The target was a nucleotidyltransferase family protein from a bacterium.

Target sequence: MNEYEKLLVLLTKNEIRFIVVGGFACVFNGHVRPTEDVDIIVDDHISNLKKLISVLSGYHDGYARELSVEDFPDEEGAVRLIEVFPIDIFTRINGKRYSDLTSHIRFHALDGHKIPFLDASMLVWFKEQSLRERDQMDVAALKHLLKN

Starting minibinder sequence: SLNERRKRRVEYLLKTVEEVLENAELALEDEEIKREMREIYEETAKSIEEVLEKPEITEEEEREIREKVKAYMKLANKVRKEFGNGAGFIMKIR

A model of the two together, with the target as the first chain:
Amino acid sequence: MNEYEKLLVLLTKNEIRFIVVGGFACVFNGHVRPTEDVDIIVDDHISNLKKLISVLSGYHDGYARELSVEDFPDEEGAVRLIEVFPIDIFTRINGKRYSDLTSHIRFHALDGHKIPFLDASMLVWFKEQSLRERDQMDVAALKHLLKN
Amino acid sequence: SLNERRKRRVEYLLKTVEEVLENAELALEDEEIKREMREIYEETAKSIEEVLEKPEITEEEEREIREKVKAYMKLANKVRKEFGNGAGFIMKIR
């Protein structure tokens, strides 16, 4: 397994409530393109955040030991953890929380595990609001996949 | 190698500072505040780029860069909360 897959399996094995978004979610939906970050939205229930921090505190150099639940207020934005690659952790994206997205979860089979990722329609909804060129390129590709 | 891993992490830290500026510029409307954020970014980026030009990066150098990036992000987050319009994403780093 590559380093990205090892992280996603680690989170899945430990029953963290998360959904892969961003570039890897595009790849899992069939829009293959280079991506360097892992982007996840997590359930902001305190028990889930504590478990996430605990699991990541044992991951590589353990920079996550500097985190606490208070670093995840109910607001827009990401916590970026840089170990081997950037890991962006959201609790809210454009007003949506984990609980708002559960009907949009799809699963990617990986080494006997089911990695949860966000479906193409919801990715389009998020990315259409972005001013970034990469996001608009993703929208075009994802819309083609949805039509067929 | 250890040095290659440090260089890669420092490169990600530089990219992070760039993203923080871009996100701040999306949220900020005051041109003077944007100019000040850009000036601090340019100074921060220059110091990181100077370390990347070295043949080897020490653990202490990487730690210092990480703290500098954290400081820039904390400043940018504070400025966006006080003067921003809510556009873009707030980012914290650990």

All structures and outcomes described here were computed rather than measured, so they are plausible predictions that remain untested.

## Design 1: I90R/I93A

Two swaps near the binder's C-terminus, I90R/I93A, left predicted affinity about the same. In the loop, R90 kept isoleucine's backbone hydrogen bond to target A78, while also resting against target P73 and forming a salt bridge with target E75. In the terminal strand, I93 had lain against target R80 and I82, whereas the small A93 only grazed R80.

Other contacts shifted too: binder K92 gained a salt bridge to target D71, and binder K15 lost one to target E36. Gains and losses may have cancelled. The starting design remained the current lead.

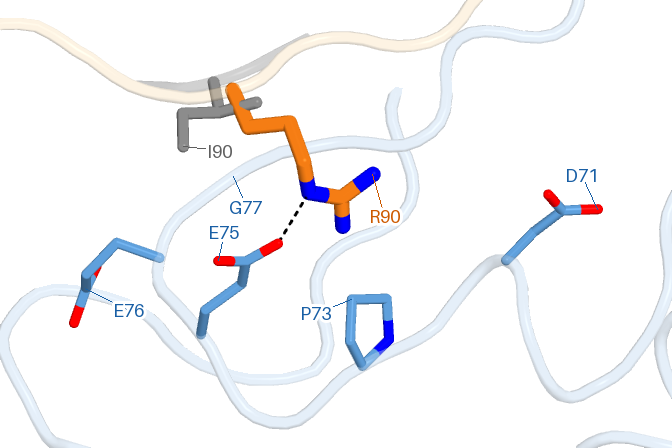
I90R, with the old side chain in gray, the new one in orange, and target residues including P73 and E75 in blue. These views use one predicted model apiece and draw its polar contacts as dashes; the discussion ignores those that don't recur across predictions.

## Design 2: E19A/L26Y

With E19A/L26Y in the binder's first helix, predicted affinity held steady. E19 had formed a salt bridge with target R80 but also sat near the negative charge of target D37. Alanine removed both the attraction and the repulsion, perhaps an even trade. Y26 leaned on target L131 as leucine had. Neither swap was kept.

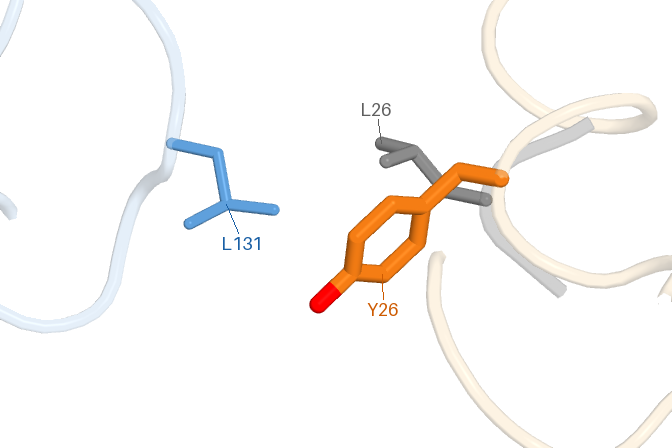
L26Y beside target L131.

## Design 3: Y12Q/I93V

Predicted affinity was essentially unchanged by Y12Q/I93V, and the current lead stood. On the first helix, Y12 had covered target I82, F85 and P86, and glutamine retained I82 and P86. The shorter V93 only brushed target R80 and I82, while binder K92 gained a salt bridge to target D71. Neither the aromatic ring at 12 nor the full isoleucine at 93 appeared essential.

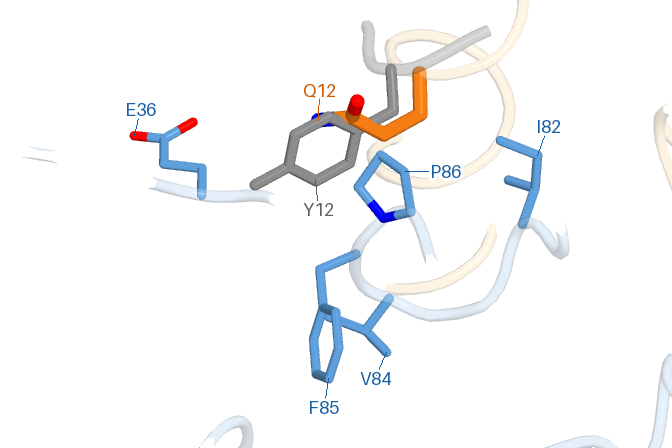
Y12Q near target I82, F85 and P86.

## Design 4: I90V

The loop swap I90V made no appreciable difference to predicted affinity and was not carried forward. Valine preserved the backbone hydrogen bond to target A78 and added one to target E76. Elsewhere, binder K15 lost its salt bridge to target E36, binder F89 left target F90, and binder E19 no longer sat close to target D37. The extra hydrogen bond thus came within a wider rearrangement that brought no net benefit.

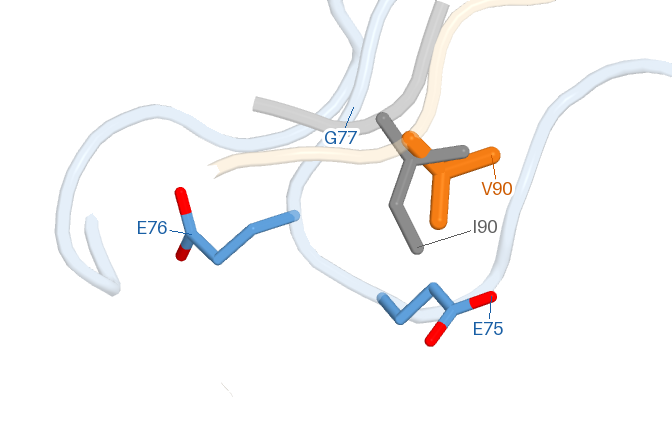
I90V alongside target E75, E76 and G77.

## Design 5: K92H

After K92H in the binder's terminal strand, predicted affinity stayed level. Histidine gave up lysine's hydrogen bond to the backbone of target D71 and settled against target V79. The main-chain hydrogen bonds to target A78 and R80 survived, suggesting that strand pairing mattered more here than the identity of the side chain. The current lead kept K92.

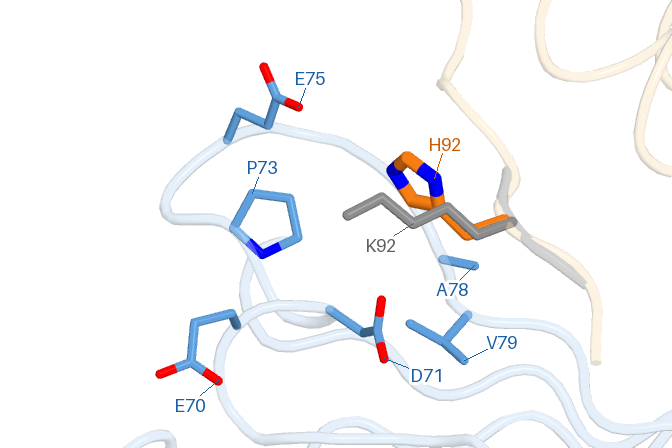
K92H among target D71, A78 and V79.

## Design 6: Y12I/T16Y

The first-helix pair Y12I/T16Y made predicted affinity fall sharply. I12 still touched target I82 and P86 but no longer F85. T16 had hydrogen-bonded to target R80, and tyrosine replaced that bond with a packing contact. Binder I93 also lost its hold on target R80 and I82.

Because design 3 had tolerated a similar loss at position 12, the bulky ring at 16 was the likelier cause, although this design did not separate the swaps. Both were discarded.

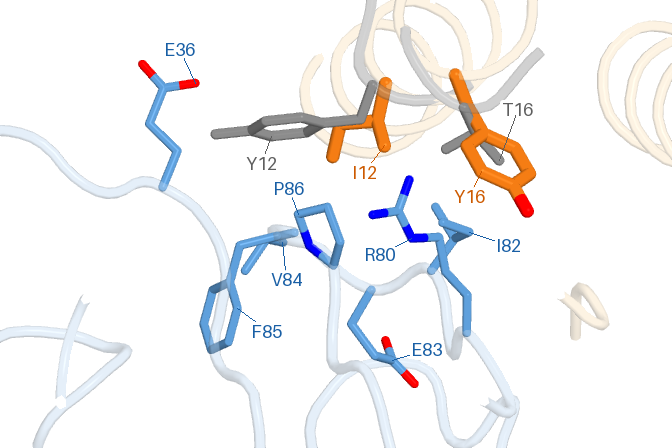
Y12I/T16Y with target R80, I82, F85 and P86.

## Design 7: L26I/I93M

Predicted affinity neither rose nor fell appreciably with L26I/I93M. On the first helix, I26 made only glancing contact with target L131, where leucine had fitted more closely. In the strand, the flexible, hydrophobic M93 reproduced isoleucine's contacts with target R80 and I82. Binder F89 lost touch with target F90. These small differences in packing seemed easy to absorb, and the current lead was unchanged.

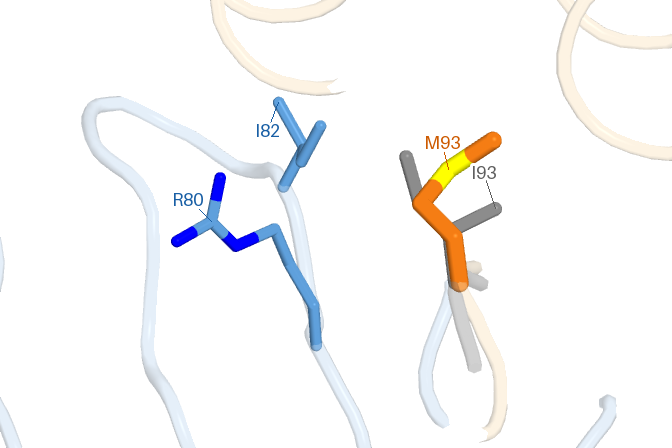
I93M next to target R80 and I82.

## Design 8: M91S

M91S, in the loop before the binder's strand, gave much the same predicted affinity as the current lead. Methionine had rested on target R80. Serine instead hydrogen-bonded to the backbone of target A78 through both its main chain and its hydroxyl, while binder F89 parted from target F90. The polar bonds may simply have compensated for the lost packing, and the swap was not retained.

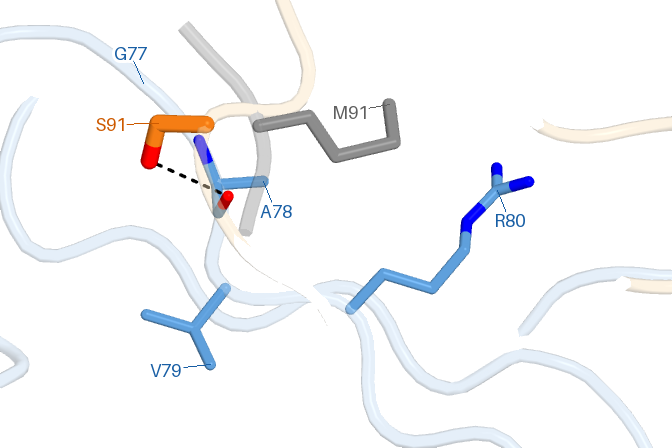
M91S near target G77, A78, V79 and R80.

## Design 9: K70Y

Predicted affinity decreased when K70Y was introduced into the binder's third helix. Lysine had formed a salt bridge with target E66, whereas the uncharged tyrosine found no lasting partner. Binder N23 also lost its hydrogen bond to target R132, and binder Y12 its contact with target I82. New links from binder E62 to target Y63 and from binder K92 to target E75 apparently could not make up the difference. The current lead kept its lysine.

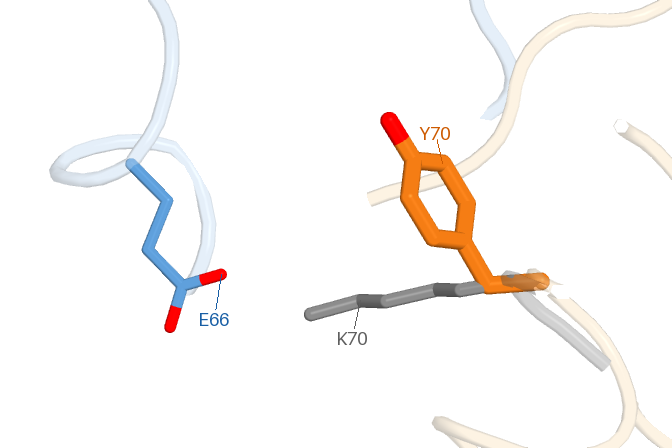
K70Y with target E66.

## Design 10: I90A

Trimming the loop with I90A left predicted affinity roughly where it was. Alanine made the same backbone hydrogen bond to target A78 as isoleucine. Arginine and valine had preserved that bond too, so position 90 seemed to contribute mainly through its backbone. The swap was set aside.

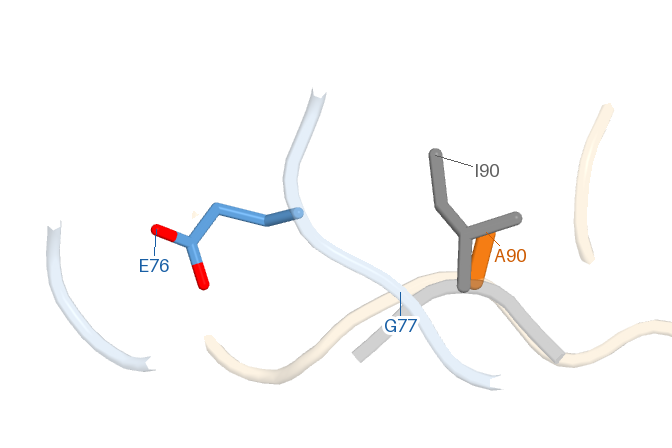
I90A beside target E76 and G77.

## Design 11: E62M/K92F

The combination E62M/K92F produced no clear change in predicted affinity. On the third helix, E62 had only skimmed target Y63, so little was lost when methionine made no persistent contact. F92 exchanged lysine's hydrogen bond to target D71 for hydrophobic contact with target P73 and V79, and binder R9 and R66 picked up polar contacts. As with histidine, the backbone pairing with target A78 and R80 persisted, which probably explained the tolerance. The starting design was still the current lead.

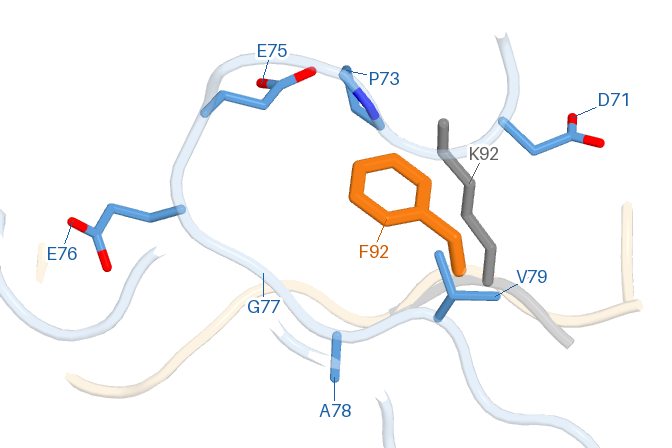
K92F among target D71, P73 and V79.

## Design 12: F89D/M91T

With the loop swaps F89D/M91T, predicted affinity rose. F89 had lain against target G77 and F90. Aspartate instead formed a salt bridge with target R132 and a backbone hydrogen bond with target A78. T91 gave up methionine's contact with target R80, nestled against target G77, and bonded to the A78 backbone through both main chain and hydroxyl.

Their surroundings adjusted as well. Binder G88 and L26 reached target R132, while binder I90 released target A78 and binder I93 left target I82. A more polar loop appeared to suit this exposed backbone and nearby positive charge, though neither swap could be credited alone. Both were carried forward in what became the current lead.

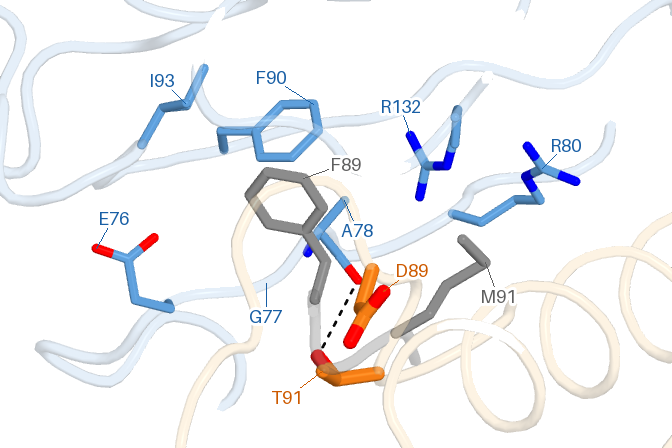
F89D/M91T with target G77, A78, R80, F90 and R132.

## Design 13: T16E

T16E, on the first helix of the current lead, caused a large decrease in predicted affinity. Threonine had both touched and hydrogen-bonded to target R80. Glutamate stayed against that arginine and formed a salt bridge, but binder R9 lost its hydrogen bond to target Y63, and binder R9 and Y12 both came away from target I82.

The longer side chain may have disturbed the seating of the helix, a cost that neither charge pairing nor new loop contacts repaid. The swap was dropped.

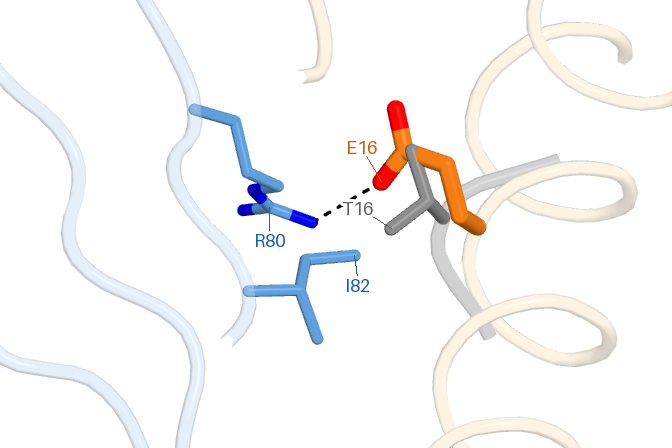
T16E near target R80 and I82.

## Design 14: K15L/N23D

Predicted affinity remained comparable to the current lead's after K15L/N23D in the first helix. Leucine abandoned the salt bridge to target E36 without finding another partner, while D23 turned asparagine's hydrogen bond with target R132 into a salt bridge. Binder G88 lost its own bond to R132, and binder T91 slipped off target G77. One charge pair may have offset the other, and neither swap was adopted.

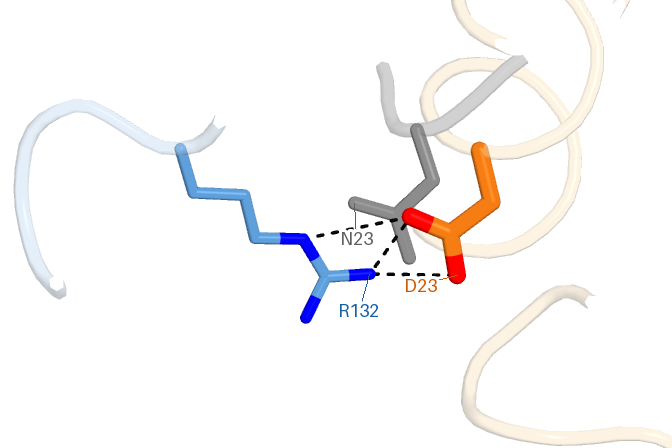
N23D beside target R132.

## Design 15: R9Q/L13F

When R9Q/L13F was made in the first helix, predicted affinity fell. In the current lead, R9 formed a salt bridge with target D61, hydrogen-bonded to target Y63, and lay along Y63 and I82. The shorter, neutral glutamine engaged only target E83. F13 kept leucine's contact with target I82.

Farther away, binder L26 and G88 lost target R132, and binder K92 lost its salt bridge to target D71. Removing arginine's reach and charge was a plausible cause, but the larger ring at 13 could have contributed. The current lead stood.

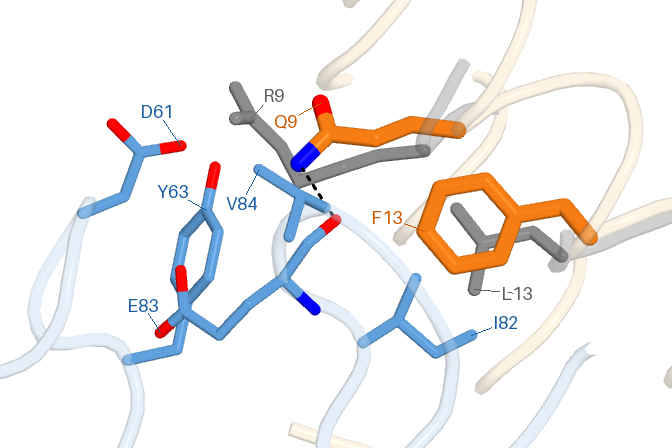
R9Q/L13F with target D61, Y63, I82 and E83.

## Design 16: R94V

At the binder's last residue, R94V increased predicted affinity. Arginine had made a salt bridge with target D71 and a hydrogen bond to the backbone of target E66. Valine surrendered both, but kept the packing against target E66 and L67 and the backbone pairing with target R80 and I82, and newly reached target L81.

Valine favors strand geometry, and its compact hydrophobic side chain probably suited these leucines. Binder K92 also gained contact with target L67, although it lost target A78 and V79, and binder D89 lost its salt bridge to target R132. R94V joined F89D/M91T in the current lead.

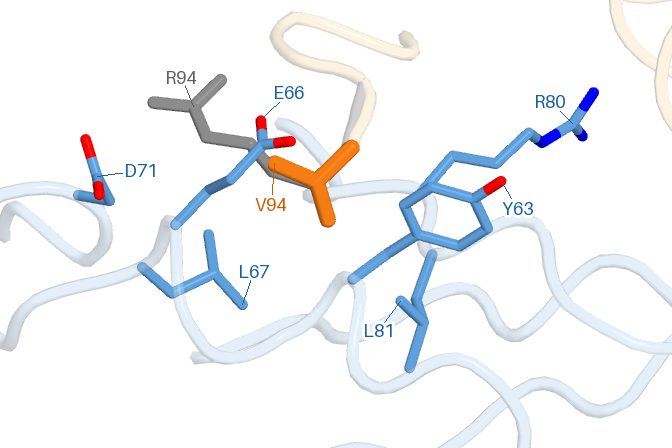
R94V among target E66, L67, D71 and L81.

## Design 17: T16Q

Predicted affinity fell steeply with T16Q on the first helix. Glutamine scarcely reached target R80, losing both threonine's hydrogen bond and its close packing, although binder I93 regained target I82. Since neutral glutamine fared poorly just as glutamate had, charge alone could not explain the sensitivity of this position. Threonine's short, branched shape and hydroxyl seemed to matter, and the current lead retained it.

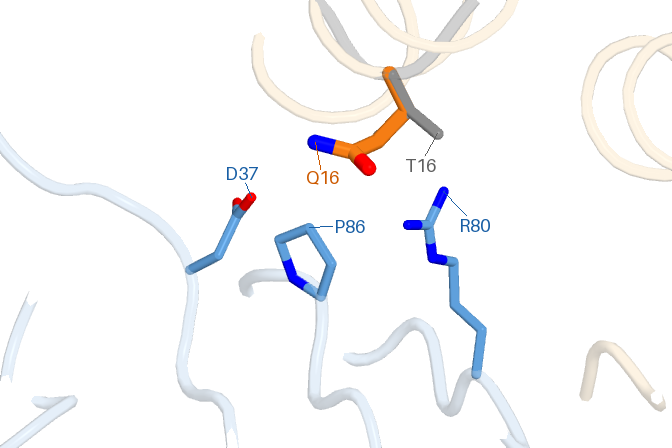
T16Q near target D37, R80 and P86, with the old binder laid onto the new pose.

## Design 18: L13Y/T16D

The first-helix swaps L13Y/T16D brought a large fall in predicted affinity and were not kept. Y13 maintained contact with target I82, and D16 replaced threonine's hydrogen bond and packing at target R80 with a salt bridge. Binder R9 left target I82 and bonded to the backbone of target E83, while binder R66 and I93 gained contacts.

These contacts did not readily explain so large a fall. The result matched the other replacements of T16, though a contribution from Y13 could not be excluded.

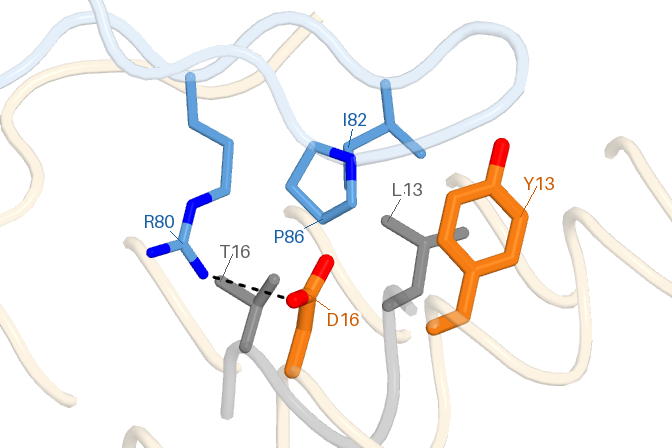
L13Y/T16D with target R80, I82 and P86.

## The final design

The best design overall was design 16, carrying F89D/M91T/R94V. Its predicted affinity had increased greatly over the start, and its interface was modelled with confidence.

Final sequence: SLNERRKRRVEYLLKTVEEVLENAELALEDEEIKREMREIYEETAKSIEEVLEKPEITEEEEREIREKVKAYMKLANKVRKEFGNGAGDITKIV

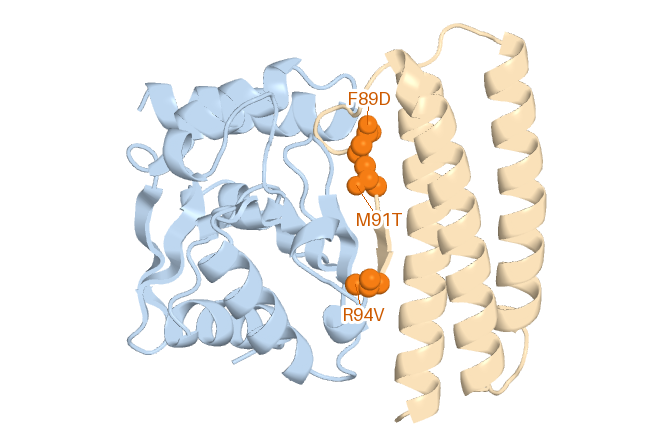
The whole final complex, with the target in pale blue, the binder in pale orange, and the F89D/M91T/R94V side chains as orange spheres.

## What this target wants from a binder

The predictions favored a binder whose C-terminal segment paired, backbone to backbone, with target A78, R80 and I82. Along it, they preferred aspartate at 89 together with threonine at 91, whose hydroxyl bonded to the target backbone, and a compact hydrophobic valine at 94 against target L67 and L81. Binder positions 90, 92 and 93 accepted varied side chains without clear gain.

On the helices, the predictions most strongly favored threonine at 16, against target R80. They also supported a positive side chain at 70 for target E66 and, less certainly, arginine at 9 for target D61 and Y63 alongside leucine at 13 for target I82. The changes to avoid were tyrosine at 70, the R9Q/L13F pair and, above all, a larger or acidic residue at 16, even one that formed a new salt bridge.